# Editing a minibinder against an aspartyl protease

The target is an aspartyl protease from unclassified Nitrososphaerota.

Target sequence: MKIQLEAQNGVYLAACMLNGQHRLLGIVDSGASNSYVTAETRKRADLEPTGRSQTFMCIHGMLHKDARLTAYRGLLTLGTRSGSGTVYEIDARLAVGGLSVGAVLGRDVLRNFNVALNWLDGTGFLEDAGRG

Starting binder: MSKRKRKKKEAIDNIMYILKEYGDISEKYLKQLVSVRDQILASDDKEELLKLKDKLEEVYNAAVKERPISDENLMKVVKNLVRVSEVIMKYVNS

Predicted structure:
């Protein structure tokens, strides 16, 4: 099973679902161990807080900046595969190629797939081998 | 018809076209999409538009759950849903 990615300016987007209800575009970011949602997404989906927060150095490798991010219950789904059920709210608006992006898809979701990116063609897909 | 209203109409019409042509959408959900589209196009109320944006998505999700579409067509629909949301949010935030 293959999930088609959209490439925009070197960024790969996937159509994903949050809590079985909200369709979003998400940035495919294998460099992120966790998944994130924008504040708009958190509010729109009315996500339940977990009562925890976590300090991250930065989302994109920026040093010297601690970001304390609140954890929410949020199940991000790509095809038939899901993330951890926990997402972290980032206080930022994300836009790629003029398209609003509601999530960043980290390894809690992406480790379910083989990630195939063809940078030269601007194509890519996530492949679920169908294994149990 | 204003530029914003045209953009919203085009994006929602594209969603409905994809669901009719490739998704075998039931008449029940098609009627609901038409109703939500017409309400969105008739409204200038910021709070109402925010609720209608969410309603559009709810109806779409129910339709696709009943009759799934290909991943390629899903990406096209989601891009149009995002475009509707962007037009509404630009107006709401103006």
């Amino acid at each position: 099973m293959k999930i088609q990615l959209e490439a925009q300016n070197g960024v790969y987007l996937a159509a994903c679902m949050l809590n079985g209800q909200h369709r979003l575009l998400g940035i495919v970011d294998s460099g992120a161990s966790n998944s994130y949602v924008t504040a708009e997404t958190r509010k729109r989906a009315d996500l339940e807080p977990t009562g925890r927060s976590q300090t991250f150095m930065c989302i994109h490798g920026m040093l010297h900046k601690d970001a304390r991010l609140t954890a929410y219950r949020g199940l991000l789904t790509l095809g038939t595969r899901s993330g951890s059920g926990t997402v972290y709210e980032i206080d930022a608006r994300l836009a790629v190629g003029g398209l609003s992006v509601g999530a960043v898809l980290g390894r809690d979701v992406l480790r379910n797939f083989n990630v195939a990116l063809n940078w030269l063609d601007g194509t890519g897909f996530l492949e679920d081998a169908g294994r149990g | 018809m204003s530029k914003r209203k045209r953009k919203k109409k085009e994006a929602i019409d594209n969603i409905m076209y994809i669901l009719k042509e490739y998704g075998d959408i039931s008449e029940k959900y098609l009627k609901q999409l038409v109703s939500v589209r017409d309400q969105i196009l008739a409204s200038d109320d910021k709070e109402e538009l925010l609720k209608l944006k969410d309603k559009l998505e709810e109806v779409y999700n129910a339709a696709v759950k009943e009759r799934p579409i290909s991943d390629e067509n899903l990406m096209k629909v989601v891009k149009n849903l995002v475009r509707v949301s962007e037009v509404i949010m630009k107006y709401v935030n103006s």

All structures and binding effects described here are computed predictions, not laboratory measurements.

## Mutant 1: K53R

Binder Lys53, on helix 3, sits near the like charge of target Arg44. Does K53R disrupt association with the target?

Prediction: No, association is greatly promoted, and the edit is kept. Arg53 is still positive but rests against target Arg44. Binder Asp54 gains a salt bridge to that arginine, and binder Glu57 a hydrogen bond to target His22. Arginine's flat end may help settle this whole patch.

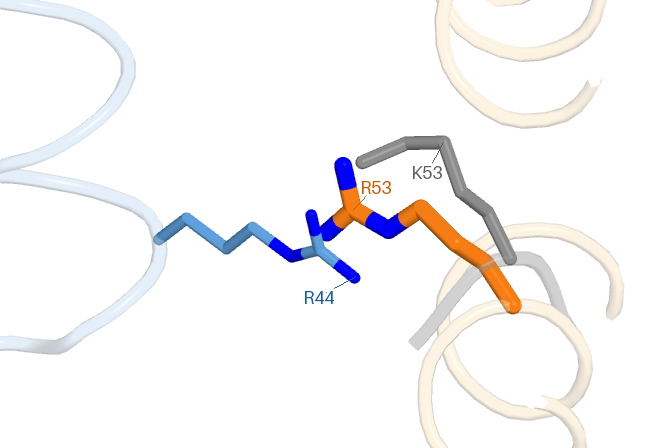
K53R beside target Arg44, with the old side chain gray, the new one orange and the target blue. Only one of the repeated predictions is pictured each time, with dashes for its possible hydrogen bonds; the description keeps to bonds found in a majority of the models.

## Mutant 2: E86Y

Binder Glu86, on helix 4, lies against target Ser100 and hydrogen-bonds to its backbone and side chain. Does E86Y damage binding?

Prediction: It does; binding suffers badly. No reliable binding arrangement emerges. A bulky, neutral ring probably cannot replace the carboxylate's hold on this target loop.

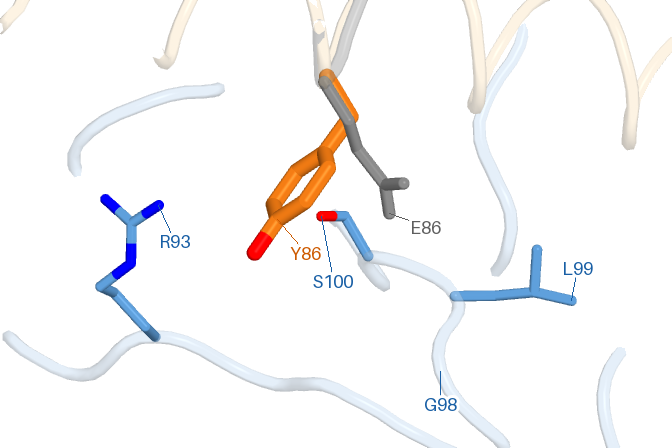
E86Y overlaid on the earlier pose, near target Arg93, Leu99 and Ser100.

## Mutant 3: E86T

Does E86T, which exchanges the same partner of target Ser100 for threonine, make a weaker binder?

Prediction: Yes, a far weaker one. The binder cannot be placed with confidence. Threonine can form hydrogen bonds, but its lone hydroxyl seems a poor substitute for two charged oxygens.

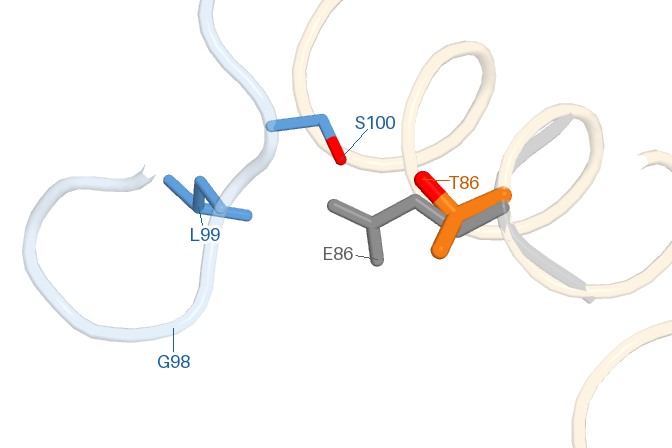
E86T overlaid on the earlier pose, near target Gly98, Leu99 and Ser100.

## Mutant 4: E86R

E86R reverses the charge facing target Ser100. Where does this mutant land relative to the best design so far?

Prediction: Far below it. Its position on the target is uncertain. Arginine donates hydrogen bonds, whereas this loop appears to need an acceptor.

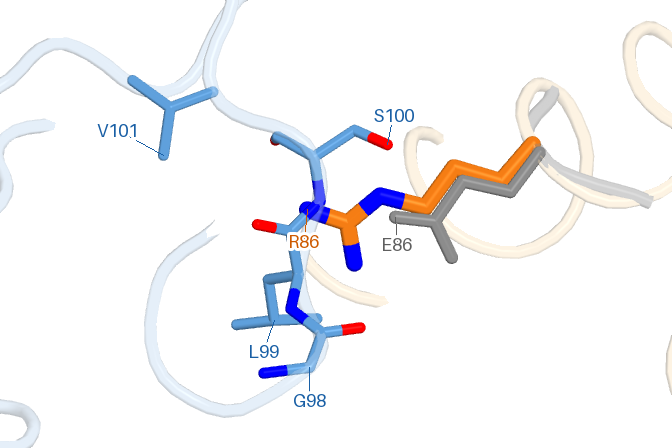
E86R overlaid on the earlier pose, near target Leu99, Ser100 and Val101.

## Mutant 5: K79R and E86Y

Binder Lys79, on helix 4, forms a salt bridge with target Glu6 and touches target Leu25 and Leu99, while binder Glu86 holds target Ser100. Do K79R and E86Y together weaken or strengthen the grip?

Prediction: They weaken it sharply, leaving no trustworthy picture of the contacts. E86Y does the same alone, so the effect of K79R cannot be separated out.

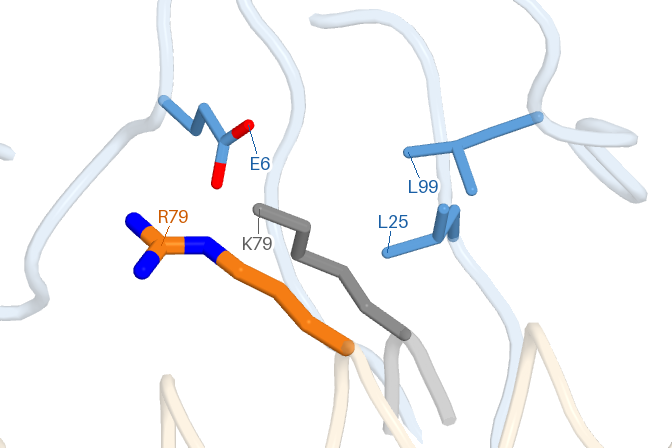
K79R overlaid on the earlier pose, near target Glu6, Leu25 and Leu99.

## Mutant 6: L74E

Binder Leu74, on helix 4, leans on target Arg23. How would L74E change engagement with the target?

Prediction: It strengthens engagement, and joins K53R in the best design so far. The new glutamate forms a salt bridge with target Arg23, whose positive charge likely suits an acid better than a hydrocarbon at this spot.

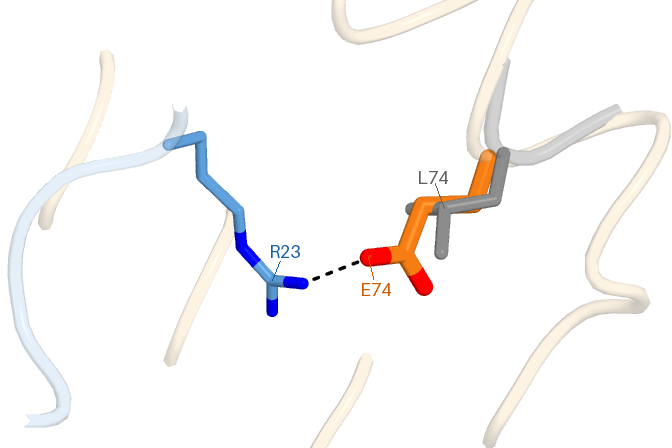
L74E beside target Arg23.

## Mutant 7: S85P and E86L

On helix 4, binder Ser85 grazes target Arg44, and binder Glu86 bonds to target Ser100. Do S85P and E86L disrupt association?

Prediction: Yes, severely. Neither new residue keeps a steady contact. Binder Glu57 also loses target His22, and binder Lys79 loses target Leu25. Proline may distort the helix, and leucine's side chain cannot hydrogen-bond, so either edit could be responsible.

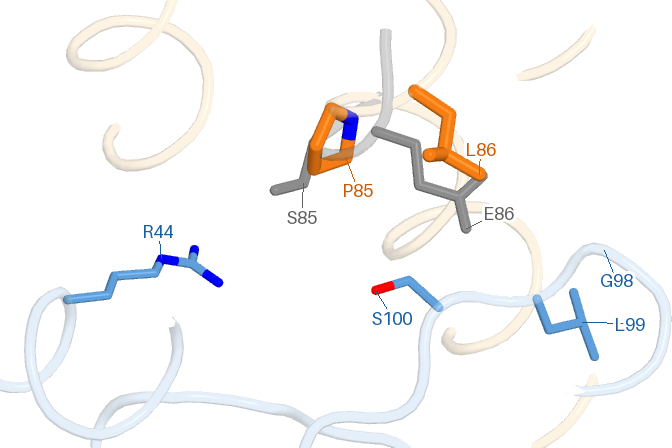
S85P and E86L with target Arg44, Leu99 and Ser100.

## Mutant 8: K79A

Binder Lys79 pairs with target Glu6 and lies along target Leu25 and Leu99. Does K79A damage binding?

Prediction: It does; binding suffers greatly. Of those three partners, alanine keeps only Leu99. Lysine probably contributes both its charged tip and its long nonpolar stem.

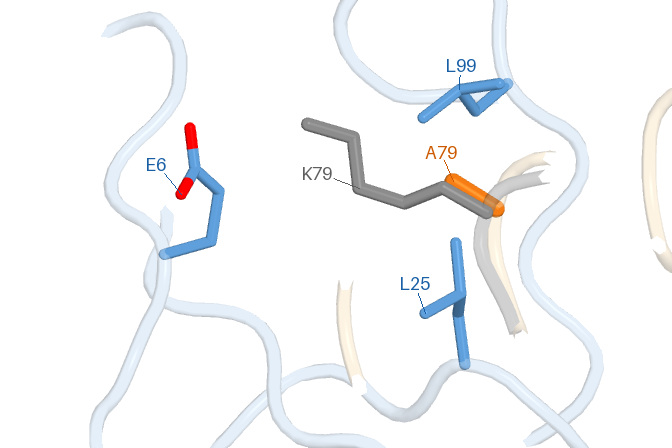
K79A with target Glu6, Leu25 and Leu99.

## Mutant 9: L81V

Binder Leu81, on helix 4, presses against target Arg23. Does L81V make a weaker binder?

Prediction: Yes, much weaker. Valine has no lasting target contact, and binder Glu86 loses its hydrogen bonds to target Ser100. The shorter side chain, less suited to a helix, may alter how helix 4 sits.

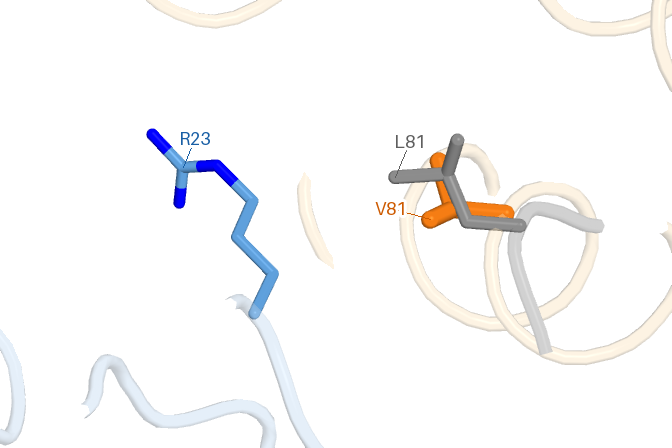
L81V beside target Arg23.

## Mutant 10: N61E

Binder Asn61, on helix 3, hydrogen-bonds to target Arg23 and the backbone of target Gln21. Where does N61E land relative to the best design so far?

Prediction: Far below it. Glutamate gains a salt bridge to target Arg23 but drops the backbone bond, and binder Glu57 loses its bonds to target His22 and the Arg23 backbone. The added charge pair apparently cannot make up for the lost network.

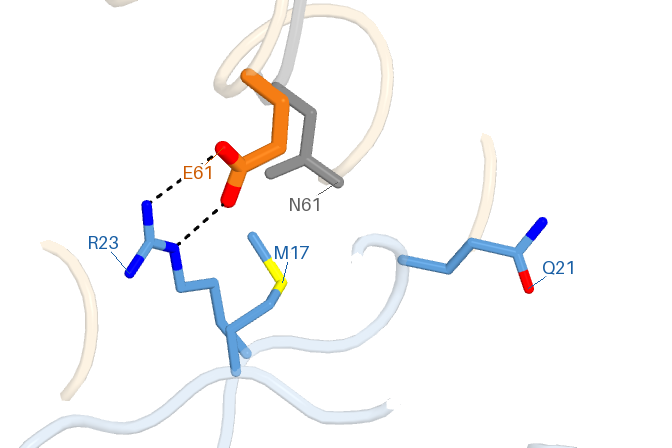
N61E with target Met17, Gln21 and Arg23.

## Mutant 11: E57I and E86D

Binder Glu57, on helix 3, hydrogen-bonds to target His22 and the Arg23 backbone, and pairs with target Arg44. Binder Glu86 holds target Ser100. Do E57I and E86D weaken or strengthen the grip?

Prediction: They weaken it. Aspartate preserves the bonds to target Ser100, but isoleucine merely rests on target Arg23, and binder Val78 and Leu81 lose some packing. The missing polar contacts at position 57 are a plausible cause, though neither edit is isolated.

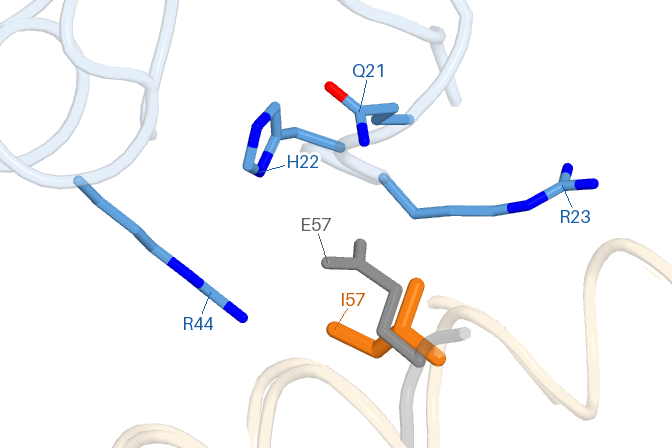
E57I with target His22, Arg23 and Arg44.

## Mutant 12: D54I

Binder Asp54, on helix 3, forms a salt bridge with target Arg44. How would D54I change engagement?

Prediction: It leaves engagement about the same, and is not kept. Isoleucine only brushes target Gln21, His22 and Arg44. The bridge may be dispensable because binder Glu57 also pairs with that arginine.

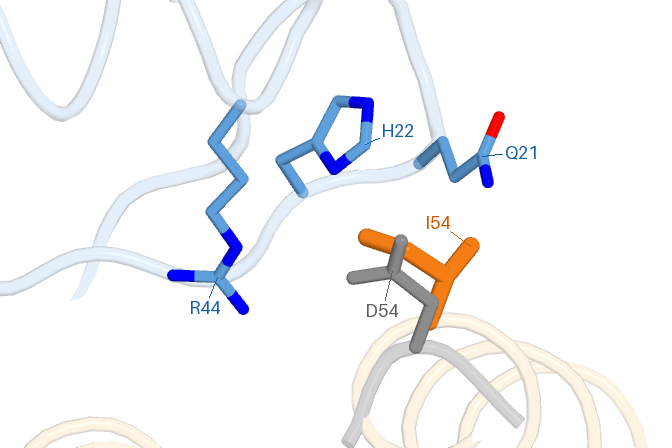
D54I with target Gln21, His22 and Arg44.

## Mutant 13: R53T and E86D

Binder Arg53 rests against target Arg44, and binder Glu86 bonds to target Ser100. Do R53T and E86D disrupt association?

Prediction: Yes, association is weakened. Aspartate again keeps the hydrogen bonds, but threonine scarcely reaches target Arg44, and binder Val78 and Leu81 lose some packing. Losing arginine's reach would fit mutant 1, although E86D may contribute.

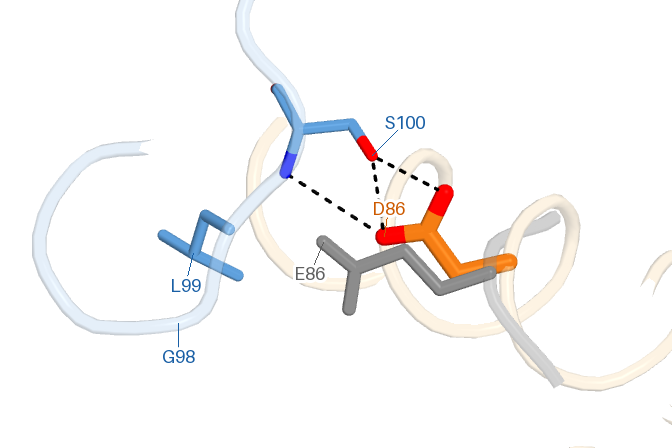
E86D with target Gly98, Leu99 and Ser100.

## Mutant 14: M75L and E86D

Binder Met75, on helix 4, touches target Glu6, Ala14 and Ala15, while binder Glu86 holds target Ser100. Do M75L and E86D damage binding?

Prediction: They don't; binding improves, and both are kept. Leucine settles against target Gln4 and Ala15, aspartate retains its hold on target Ser100, and binder Val82 gains contact with target Leu99. Leucine may fit these strands more snugly, but the gain belongs to the pair.

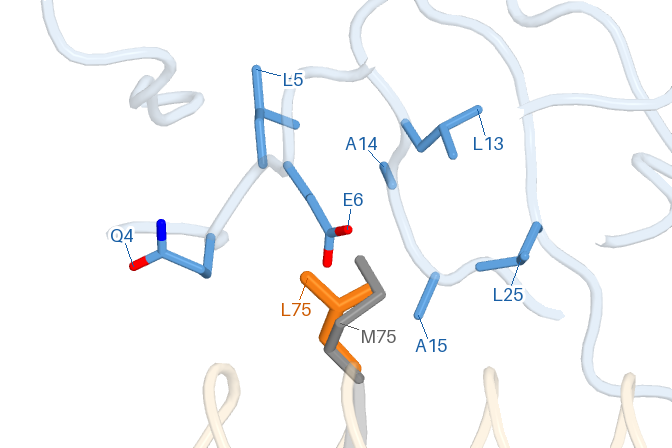
M75L with target Gln4, Glu6, Ala14 and Ala15.

## Mutant 15: D86P

Binder Asp86 now supplies the hydrogen bonds to target Ser100. Does D86P make a weaker binder?

Prediction: Yes, far weaker. Proline still touches the serine but forms no hydrogen bond with it, and binder Val82 loses target Leu99. Contact alone seems insufficient here, and proline may also strain the helix.

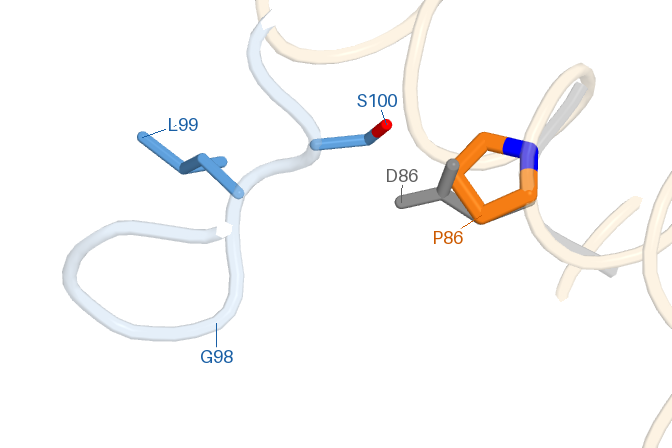
D86P with target Gly98, Leu99 and Ser100.

## Mutant 16: M89N

Binder Met89, on helix 4, lies against target Glu40. Where does M89N land relative to the best design so far?

Prediction: On par, so methionine stays. Asparagine hydrogen-bonds to target Glu40, while binder Arg53 loses a salt bridge to that same residue. The changes may roughly cancel.

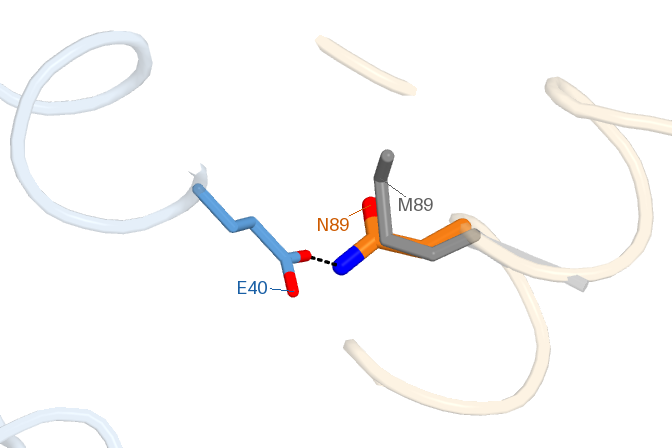
M89N beside target Glu40.

## Mutant 17: S85A

Binder Ser85 makes only glancing contact with target Arg44. Does S85A weaken or strengthen the grip?

Prediction: Neither; the grip is essentially unchanged, and serine stays. Alanine has no steady target contact, and binder Arg53 loses its bridge to target Glu40. Both that bridge and the serine hydroxyl appear to matter little.

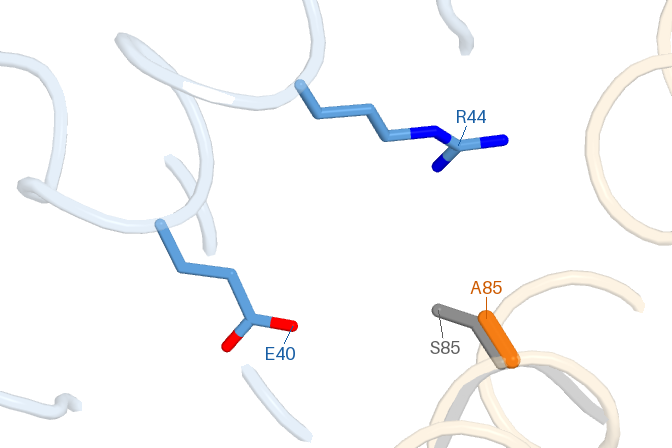
S85A with target Glu40 and Arg44.

## The best design overall

Mutant 14, carrying K53R, L74E, M75L and E86D, is the best design and is predicted to bind far better than the start.

Final binder: MSKRKRKKKEAIDNIMYILKEYGDISEKYLKQLVSVRDQILASDDKEELLKLRDKLEEVYNAAVKERPISDENELKVVKNLVRVSDVIMKYVNS

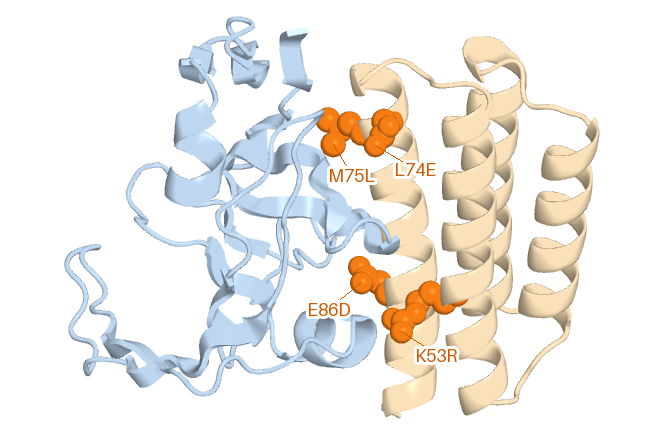
The final complex, with the target pale blue, the binder pale orange and the side chains changed from the start as orange spheres.

## What this target wants from a binder

On binder helix 4, the predictions favor an acid at position 86, either aspartate or glutamate, to hydrogen-bond with target Ser100. They also favor glutamate at 74 for target Arg23 and lysine at 79 for target Glu6. Nonpolar side chains complete this face: binder Leu81 reaches target Arg23, and binder Leu75 meets target Gln4 and Ala15. Binder Val78 and Val82, neither of them varied, cover the area around target Leu25.

On binder helix 3, they favor a polar network: arginine at 53 against target Arg44, asparagine at 61 for target Gln21 and Arg23, and probably glutamate at 57 for target His22, Arg23 and Arg44. Binder positions 54, 85 and 89 each tolerate the edit tried there alone.

The predictions argue against removing the acid at binder position 86, shortening the side chains at 79 or 81, or trading the hydrogen bonds at 61 for a salt bridge. Proline late in helix 4 also looks risky, although both mutants containing it lack the acid at 86 as well.